Study questions on an antibody Fv against a DUF424 family protein

The target is a DUF424 family protein from Nitrososphaerota, a group of archaea; DUF marks a domain of unknown function. The sequence may be one domain of the protein.

Target sequence: MHVEQNRQSRRLMSEEYAVRKMLYKGSLMVNICDKELLGRTLKEGELEVNISKDYFYEQLMDKEGIIALLKECSIANLVGEKTIENALRLKLASELSIRRIDNVPFLMIFKFTSGY

The site is mostly greasy strand surface, with Met22, Leu23, Tyr24, Met29, Val49, Ile101, Phe106, Met108 and Phe110. Lys25 and Arg99 add positive charge, and a helix brings Asp54, Tyr55 and Phe56. The binder is an Fv with a heavy chain (HC) and a light chain (LC), each numbered sequentially. Each round tests one or more mutations on the best design so far, the template. The structures are models, and whether a mutation helps, hurts or leaves binding alone is also computed, not measured.

Starting antibody: VH: EVQLAESGGGLVQPGGSLRLSCAASGFTSSDDFMHWVRQVTGNGLEWVSTIFIGGFTSYSDSVKGRFTVSRENAKNALFLQINGLRAGDTAVYYCARDRVTGDTPLDLWGRGTLVTVSS VL: DIQMTQSPSSLSASLGDRVTITCRASQTIYNKLNWYQQKPGKAPKLLIYGASSLQIGVPSRFSGSGSGTDFTLTISSLQPEDFATYYCQQSANPAPLTFGQGTRLEIK

Computed backbone of the complex, before any changes:
Amino acid sequence: MHVEQNRQSRRLMSEEYAVRKMLYKGSLMVNICDKELLGRTLKEGELEVNISKDYFYEQLMDKEGIIALLKECSIANLVGEKTIENALRLKLASELSIRRIDNVPFLMIFKFTSGY
Amino acid sequence: EVQLAESGGGLVQPGGSLRLSCAASGFTSSDDFMHWVRQVTGNGLEWVSTIFIGGFTSYSDSVKGRFTVSRENAKNALFLQINGLRAGDTAVYYCARDRVTGDTPLDLWGRGTLVTVSS
Amino acid sequence: DIQMTQSPSSLSASLGDRVTITCRASQTIYNKLNWYQQKPGKAPKLLIYGASSLQIGVPSRFSGSGSGTDFTLTISSLQPEDFATYYCQQSANPAPLTFGQGTRLEIK
Repeated sequence: MHVEQNRQSRRLMSEEYAVRKMLYKGSLMVNICDKELLGRTLKEGELEVNISKDYFYEQLMDKEGIIALLKECSIANLVGEKTIENALRLKLASELSIRRIDNVPFLMIFKFTSGY
Repeated sequence: EVQLAESGGGLVQPGGSLRLSCAASGFTSSDDFMHWVRQVTGNGLEWVSTIFIGGFTSYSDSVKGRFTVSRENAKNALFLQINGLRAGDTAVYYCARDRVTGDTPLDLWGRGTLVTVSS
Repeated sequence: DIQMTQSPSSLSASLGDRVTITCRASQTIYNKLNWYQQKPGKAPKLLIYGASSLQIGVPSRFSGSGSGTDFTLTISSLQPEDFATYYCQQSANPAPLTFGQGTRLEIK
């Protein structure tokens, strides 16, 4: 009982990322954000963006899980400091490609799509 | 019944601004990638910008810093704010749908709106 | 960016002719090549996607072939309504979208 509760609590604490996987023309596209950003509405001037569960959430994943997805995907849509740090460490994009909206970083990565 | 309709084009002086609109009907445009593509009379097609799902945007190098694409989901519409206009921006501007959940690219186009920059 | 080069830039043909237009990509795009038809004053119309798949409502005299960097659009027996400008376009990278410069097909 207590061992199972402790394992579940550690898993929930380590699952810091909201993830949704999609196919775009047969290529893997991943939408990942820091989980605490889900549902937030960001504003900058006339620009308004909602970090929608419909676009970013099928499941929660830990760091190891999203690193595997970032390596596998053809397209990545990333929101949040923690999420984007993983892509930068993998050298998948430059800091120059980051756009900030209401002080929240956004990064979109297009790899050359592999034909299957 | 499924269609796109562009508006907001017109005659403008160099350095001026316009706001182009693209109204979608018969489908929910926020579920798709939406592109702006322009065409100088008698010439080829040139990609201008894209708005993706989740609020992401991309721009051609020729318009970066001058053009801004946005969505207004409540109106089922997209907009292209075009600033610092030059003679080279004179073109018909199309919006086009690129469905995320289908195999067909750019399967729906509007009829276009003309932007003329006086020289 | 993926450069798309069409050949020829213009072509004169007679009714009933077999017409071939080519498109080359500067790097492999696998099968992610699309063809559009555009008539004067009209928006482009999708003909073929994924190199060889016909869009719904497109006549079977249109066909596409190729993979990698070299692609072909063929019209097997030219009809009066086929006189138009044709564009190829790659969808391997959705931003930037890149188009060929177009091929104008005219009546001889």

Q: LC Tyr30 sits in CDR-L1 and packs on target Gly115. What does LC Tyr30Ser do?

A: Predicted affinity stays about level, and the template is kept. Ser30 still packs on Gly115. A contact with so small a residue probably asks little of an aromatic ring.

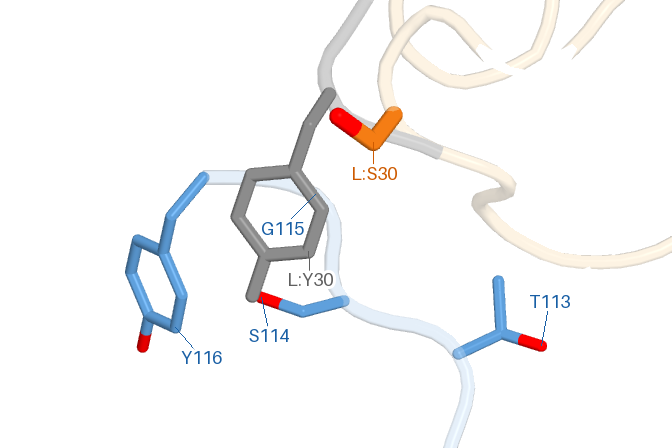
LC Tyr30Ser, with the old side chain in gray, the new one in orange and target Thr113, Ser114, Gly115 and Tyr116 in blue. Dashes in these pictures mark polar contacts in a single prediction; the text counts only contacts that most of the models share.

Q: The next round combines HC Phe56Glu + HC Arg99Tyr + HC Val100Trp + LC Tyr30Phe. In CDR-H2, HC Phe56 packs on target Phe56, Asn77, Leu78, Val79, Phe106, Leu107 and Met108. In CDR-H3, Arg99 makes a backbone hydrogen bond to Lys25, and Val100 lies at the edge of Met22, Leu23, Tyr24, Lys25 and Met29. LC Tyr30 packs on Gly115. What happens?

A: Predicted affinity falls sharply, so the template stands. The model finds no reliable placement, and new contacts cannot be read. A charged Glu56 likely suits the greasy patch poorly, but the four mutations are not separated.

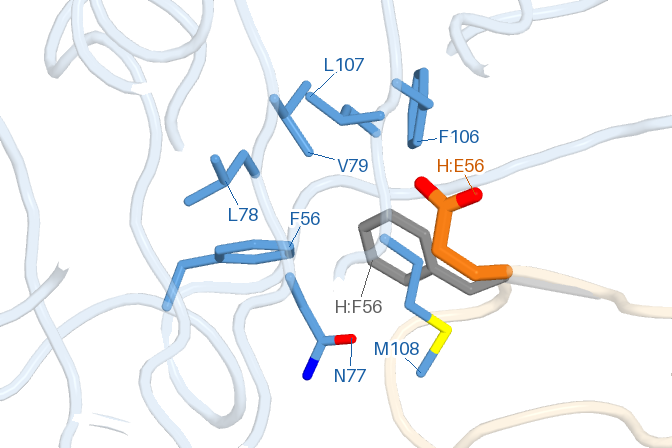
HC Phe56Glu laid onto the earlier design's pose, with target Phe56, Asn77, Leu78, Val79, Phe106, Leu107 and Met108.

Q: LC Pro94, in CDR-L3, packs on target Tyr24 and Phe110. Does a larger aromatic residue, LC Pro94Phe, suit the spot?

A: The predicted affinity falls, and the template is unchanged. Phe94 packs on the same two residues, so the contacts do not explain the loss.

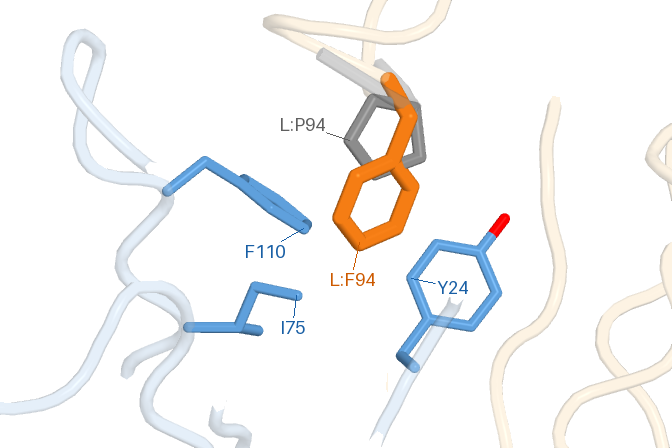
LC Pro94Phe, with target Tyr24, Ile75 and Phe110.

Q: Now consider HC Gly54Ser + HC Phe56Asn + HC Asp98Asn + LC Asn93Gly. HC Gly54 lies near target Val49, Tyr55 and Phe106, while HC Phe56 covers its greasy patch. In CDR-H3, Asp98 hydrogen-bonds to Tyr24, packs on it and forms a salt bridge with Lys25. LC Asn93 sits at the edge of Phe110. How does the set fare?

A: A sharp fall in predicted affinity leaves the template in place. Again the modelled pose is too uncertain to give new contacts. Asn offers neither the greasy ring of Phe56 nor the negative charge of Asp98, which may matter, though no single mutation can be blamed.

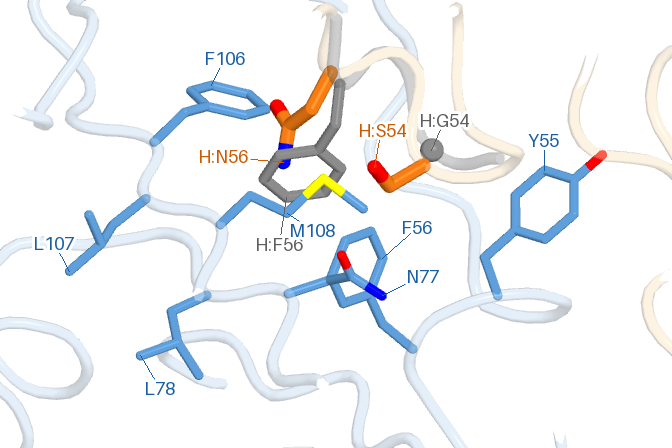
HC Phe56Asn and HC Gly54Ser laid onto the earlier design's pose, with target Tyr55, Phe56, Asn77, Leu78, Phe106, Leu107 and Met108.

Q: HC Asp103, in CDR-H3, only skirts target Lys25. What follows from HC Asp103Pro?

A: Predicted affinity rises, and this design becomes the template. Pro103 also just skirts Lys25. Elsewhere, HC Ser30 and Asp31 gain hydrogen bonds to target Tyr55 and Ile53 reaches Met29, while HC Phe56 lets go of target Phe56 and Asn77. The contacts at position 103 itself do not explain the gain.

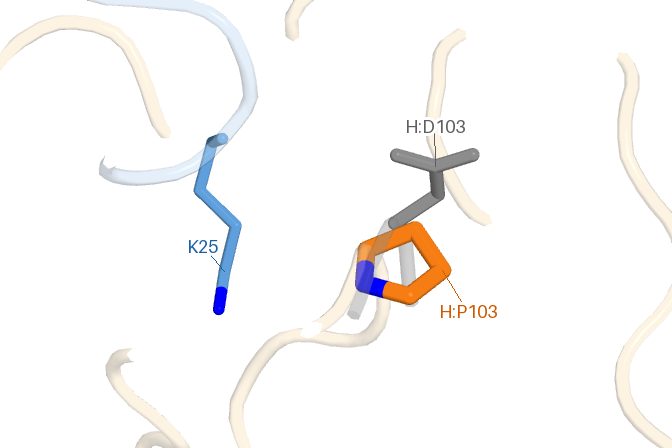
HC Asp103Pro, with target Lys25.

Q: HC Thr104, also in CDR-H3, makes a backbone hydrogen bond to target Lys25. Is HC Thr104Ser a neutral swap?

A: No, predicted affinity falls and the template stays. Ser104 keeps the backbone bond, but HC Ser30 loses its side-chain hydrogen bond to Tyr55, and HC Phe56 its contact with Arg99. Why so small a trim would do this is unclear.

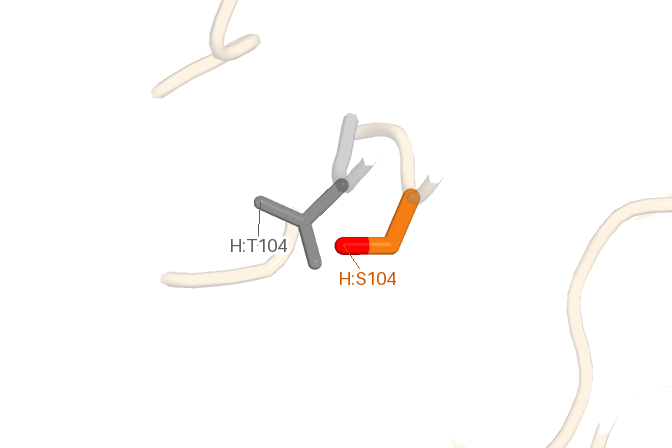
HC Thr104Ser, where no target residue is close enough to be drawn.

Q: LC Ser91, in CDR-L3, lies at the margin of target Tyr24. What does LC Ser91Asp bring?

A: Predicted affinity drops steeply, and the template holds. Asp91 comes near both Tyr24 and Lys25. HC Phe56 regains target Phe56, Asn77 and Leu78, but Ser30 loses its side-chain bond to Tyr55, and HC Ile53 loses Met29 and a backbone hydrogen bond to Asn77. Opposite charge near Lys25 might be expected to help, so the size of the loss remains unexplained.

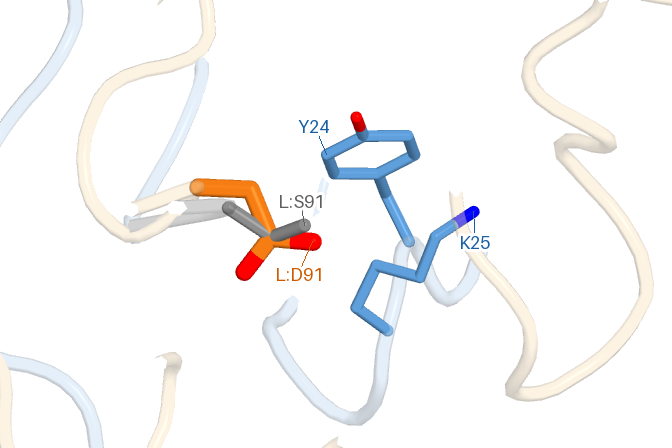
LC Ser91Asp, with target Tyr24 and Lys25.

Q: HC Ser30, in CDR-H1, hydrogen-bonds to target Tyr55 through both backbone and side chain. How does HC Ser30Arg compare?

A: It lowers predicted affinity, and the template remains. Arg30 keeps only the backbone bond, and neighbouring Asp31 loses its own bond to Tyr55. The long, charged side chain probably cannot stand in for a small polar one.

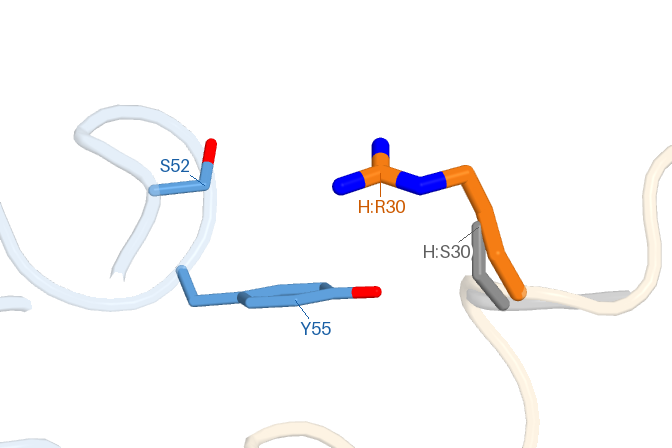
HC Ser30Arg, with target Ser52 and Tyr55.

Q: HC Gly55, in CDR-H2, passes close to target Val49 and Ile101 without firm contact. Can HC Gly55Tyr make use of them?

A: Predicted affinity falls, so the template is retained. Tyr55 of the HC does pack on Val49, and HC Phe56 gains Asn77. However, Asp31 loses its bond to target Tyr55, and Ile53 loses Met29 and its backbone bond to Asn77. The added bulk is likely costly.

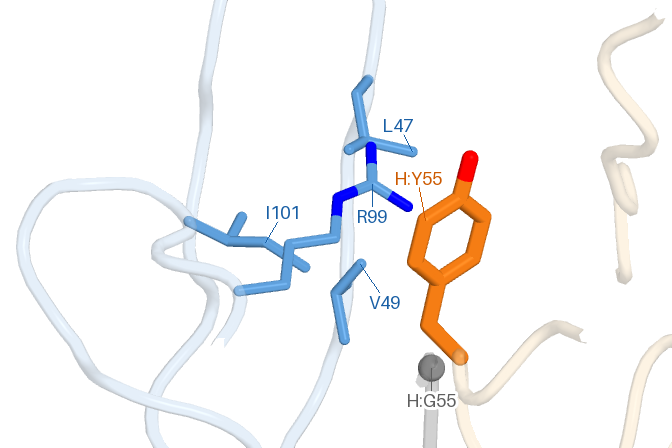
HC Gly55Tyr, with target Leu47, Val49, Arg99 and Ile101.

Q: HC Gly102, in CDR-H3, makes a backbone hydrogen bond to target Lys25. What is the effect of HC Gly102Phe?

A: The result is a fall in predicted affinity, with no change of template. The backbone bond survives, and HC Phe56 gains target Phe56, Asn77 and Val79. Lost are Ser30's side-chain bond to Tyr55 and Ile53's links to Met29 and Asn77. The large new ring gains no target contact of its own, which may be why it does not pay.

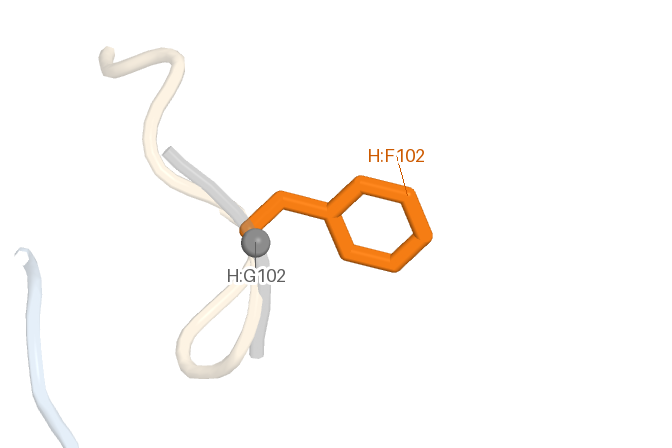
HC Gly102Phe, where no target residue is close enough to be drawn.

Q: In the template, HC Phe56 packs on target Arg99, Phe106, Leu107 and Met108. What does HC Phe56Tyr change?

A: Predicted affinity rises, giving a new template. Tyr56 keeps all four contacts, and its side chain adds a hydrogen bond to the backbone of Ser97. A ring with a polar group probably serves both the greasy patch and its polar edge.

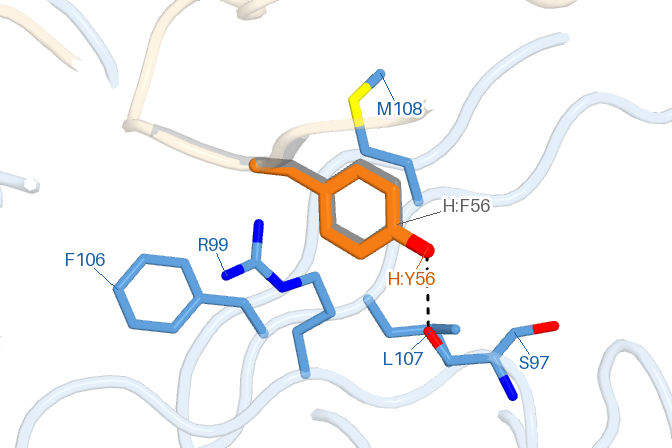
HC Phe56Tyr, with target Ser97, Arg99, Phe106, Leu107 and Met108.

Q: HC Gly55 still lies loosely beside target Leu47, Val49 and Ile101. Does the much smaller HC Gly55Ser fit?

A: Predicted affinity falls sharply, and the template is kept. Ser55 packs on Val49, while HC Arg19 loses a salt bridge with target Glu46. As with Tyr at this position, a side chain gains Val49 but not predicted affinity, perhaps because there is little room.

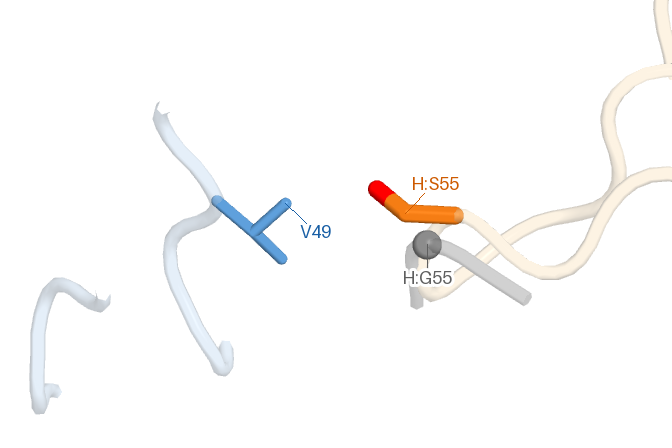
HC Gly55Ser, with target Val49.

Q: This round joins HC Asp31Phe + HC Ile53Leu + HC Thr101Ser + HC Thr104Ser. Asp31 hydrogen-bonds to target Tyr55. Ile53 packs on Met22 and Met29 and makes a backbone bond to Asn77. Thr101 lies near Leu23, and Thr104 makes its backbone bond to Lys25. What is the combined effect?

A: Together they bring a rise in predicted affinity, and the set becomes the template. Phe31 packs on Met22, Asp54 and Tyr55. Leu53 keeps its contacts and adds Tyr55, Ser104 keeps its backbone bond, and Ser101 has no steady contact. HC Phe33 gains Phe110, Val100 gains Tyr24, and Asn73 bonds to Tyr55. In exchange, the Arg19 salt bridge, Ser30's side-chain bond and Asp98's packing on Tyr24 disappear. Wider greasy contact is a plausible cause, but the credit cannot be divided.

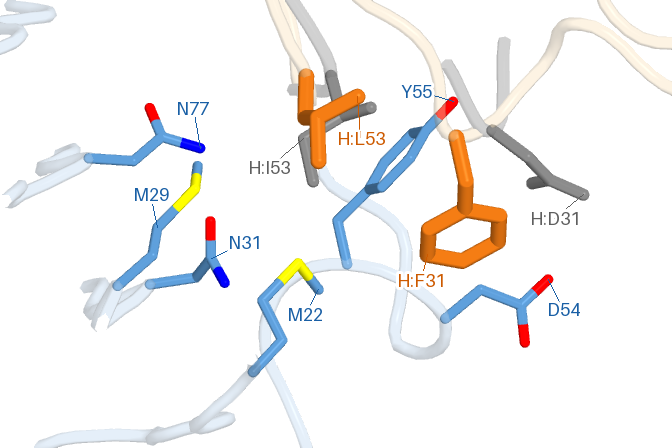
HC Ile53Leu and HC Asp31Phe, with target Met22, Met29, Asn31, Asp54, Tyr55 and Asn77.

Q: HC Tyr56 bonds to the backbone of target Ser97 and packs on Arg99, Phe106, Leu107 and Met108. Would a small greasy residue do, as in HC Tyr56Val?

A: Predicted affinity falls steeply, and the template stays. Val56 reaches only Phe106 and Met108. It is smaller than Tyr and has no polar group to bond with Ser97, which likely accounts for much of the loss.

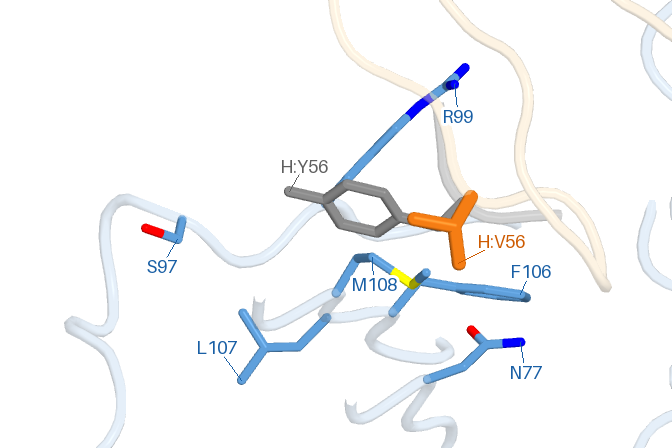
HC Tyr56Val, with target Asn77, Ser97, Arg99, Phe106, Leu107 and Met108.

Q: Take HC Gly54Gln + HC Tyr56Leu + HC Gly102Leu + LC Tyr30Phe. HC Gly54 skirts target Val49, Tyr55, Phe56 and Phe106, and HC Tyr56 holds the contacts just described. HC Gly102 makes its backbone bond to Lys25, and LC Tyr30 now packs on Phe112. What results?

A: Predicted affinity falls sharply, and the template is unchanged. Gln54 packs on Ser52, Tyr55 and Phe56, and Leu56 on Asn77, Phe106 and Met108. Leu102 keeps its backbone bond, LC Phe30 moves to Ser114 and Gly115, and HC Leu53 loses its bond to Asn77. Losing Tyr56's polar group and ring fits the result, but the mutations are not separated.

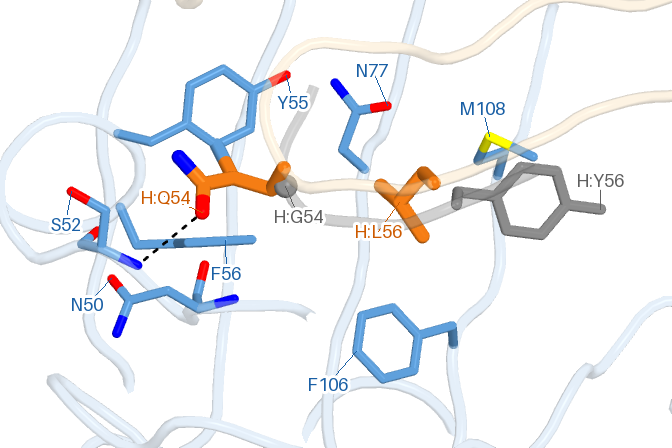
HC Tyr56Leu and HC Gly54Gln, with target Asn50, Ser52, Tyr55, Phe56, Asn77, Phe106 and Met108.

The best design overall is therefore the template carrying HC Asp103Pro, Phe56Tyr, Asp31Phe, Ile53Leu, Thr101Ser and Thr104Ser. Its predicted affinity is far above that of the starting antibody, and its modelled interface is confident.

Final antibody: VH: EVQLAESGGGLVQPGGSLRLSCAASGFTSSFDFMHWVRQVTGNGLEWVSTIFLGGYTSYSDSVKGRFTVSRENAKNALFLQINGLRAGDTAVYYCARDRVSGPSPLDLWGRGTLVTVSS VL: DIQMTQSPSSLSASLGDRVTITCRASQTIYNKLNWYQQKPGKAPKLLIYGASSLQIGVPSRFSGSGSGTDFTLTISSLQPEDFATYYCQQSANPAPLTFGQGTRLEIK

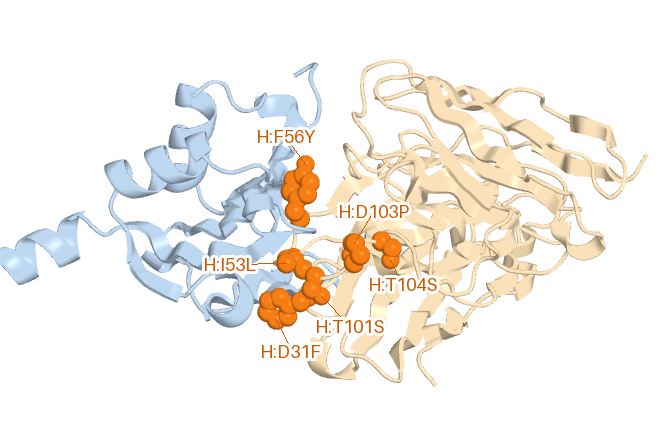
The whole final complex, with the target in pale blue, the binder in pale orange and the side chains that differ from the start as orange spheres.

What does this target want from a binder? The predictions favor an aromatic residue with a polar group at HC 56: Tyr is preferred to Phe, Val falls far behind, and Glu, Asn and Leu appear only in combinations that fail badly. Around target Met22, Met29 and Tyr55, they favor greasy side chains at HC 31 and 53, though Phe31 and Leu53 were tested only together. Asp98 pairs its negative charge with Lys25 in the model and is best kept, although its one replacement came in a mixed set. Several CDR-H3 backbone bonds also hold Lys25. Pro is favored at HC 103, for reasons the contacts leave open. Ser104 lowers predicted affinity alone yet sits in the best design, so its value seems to depend on its surroundings. The predictions advise against side chains at HC Gly55, Phe at HC Gly102, Arg at HC Ser30, Asp at LC Ser91 and Phe at LC Pro94. LC Tyr30 looks tolerant, since Ser made little difference in the starting design.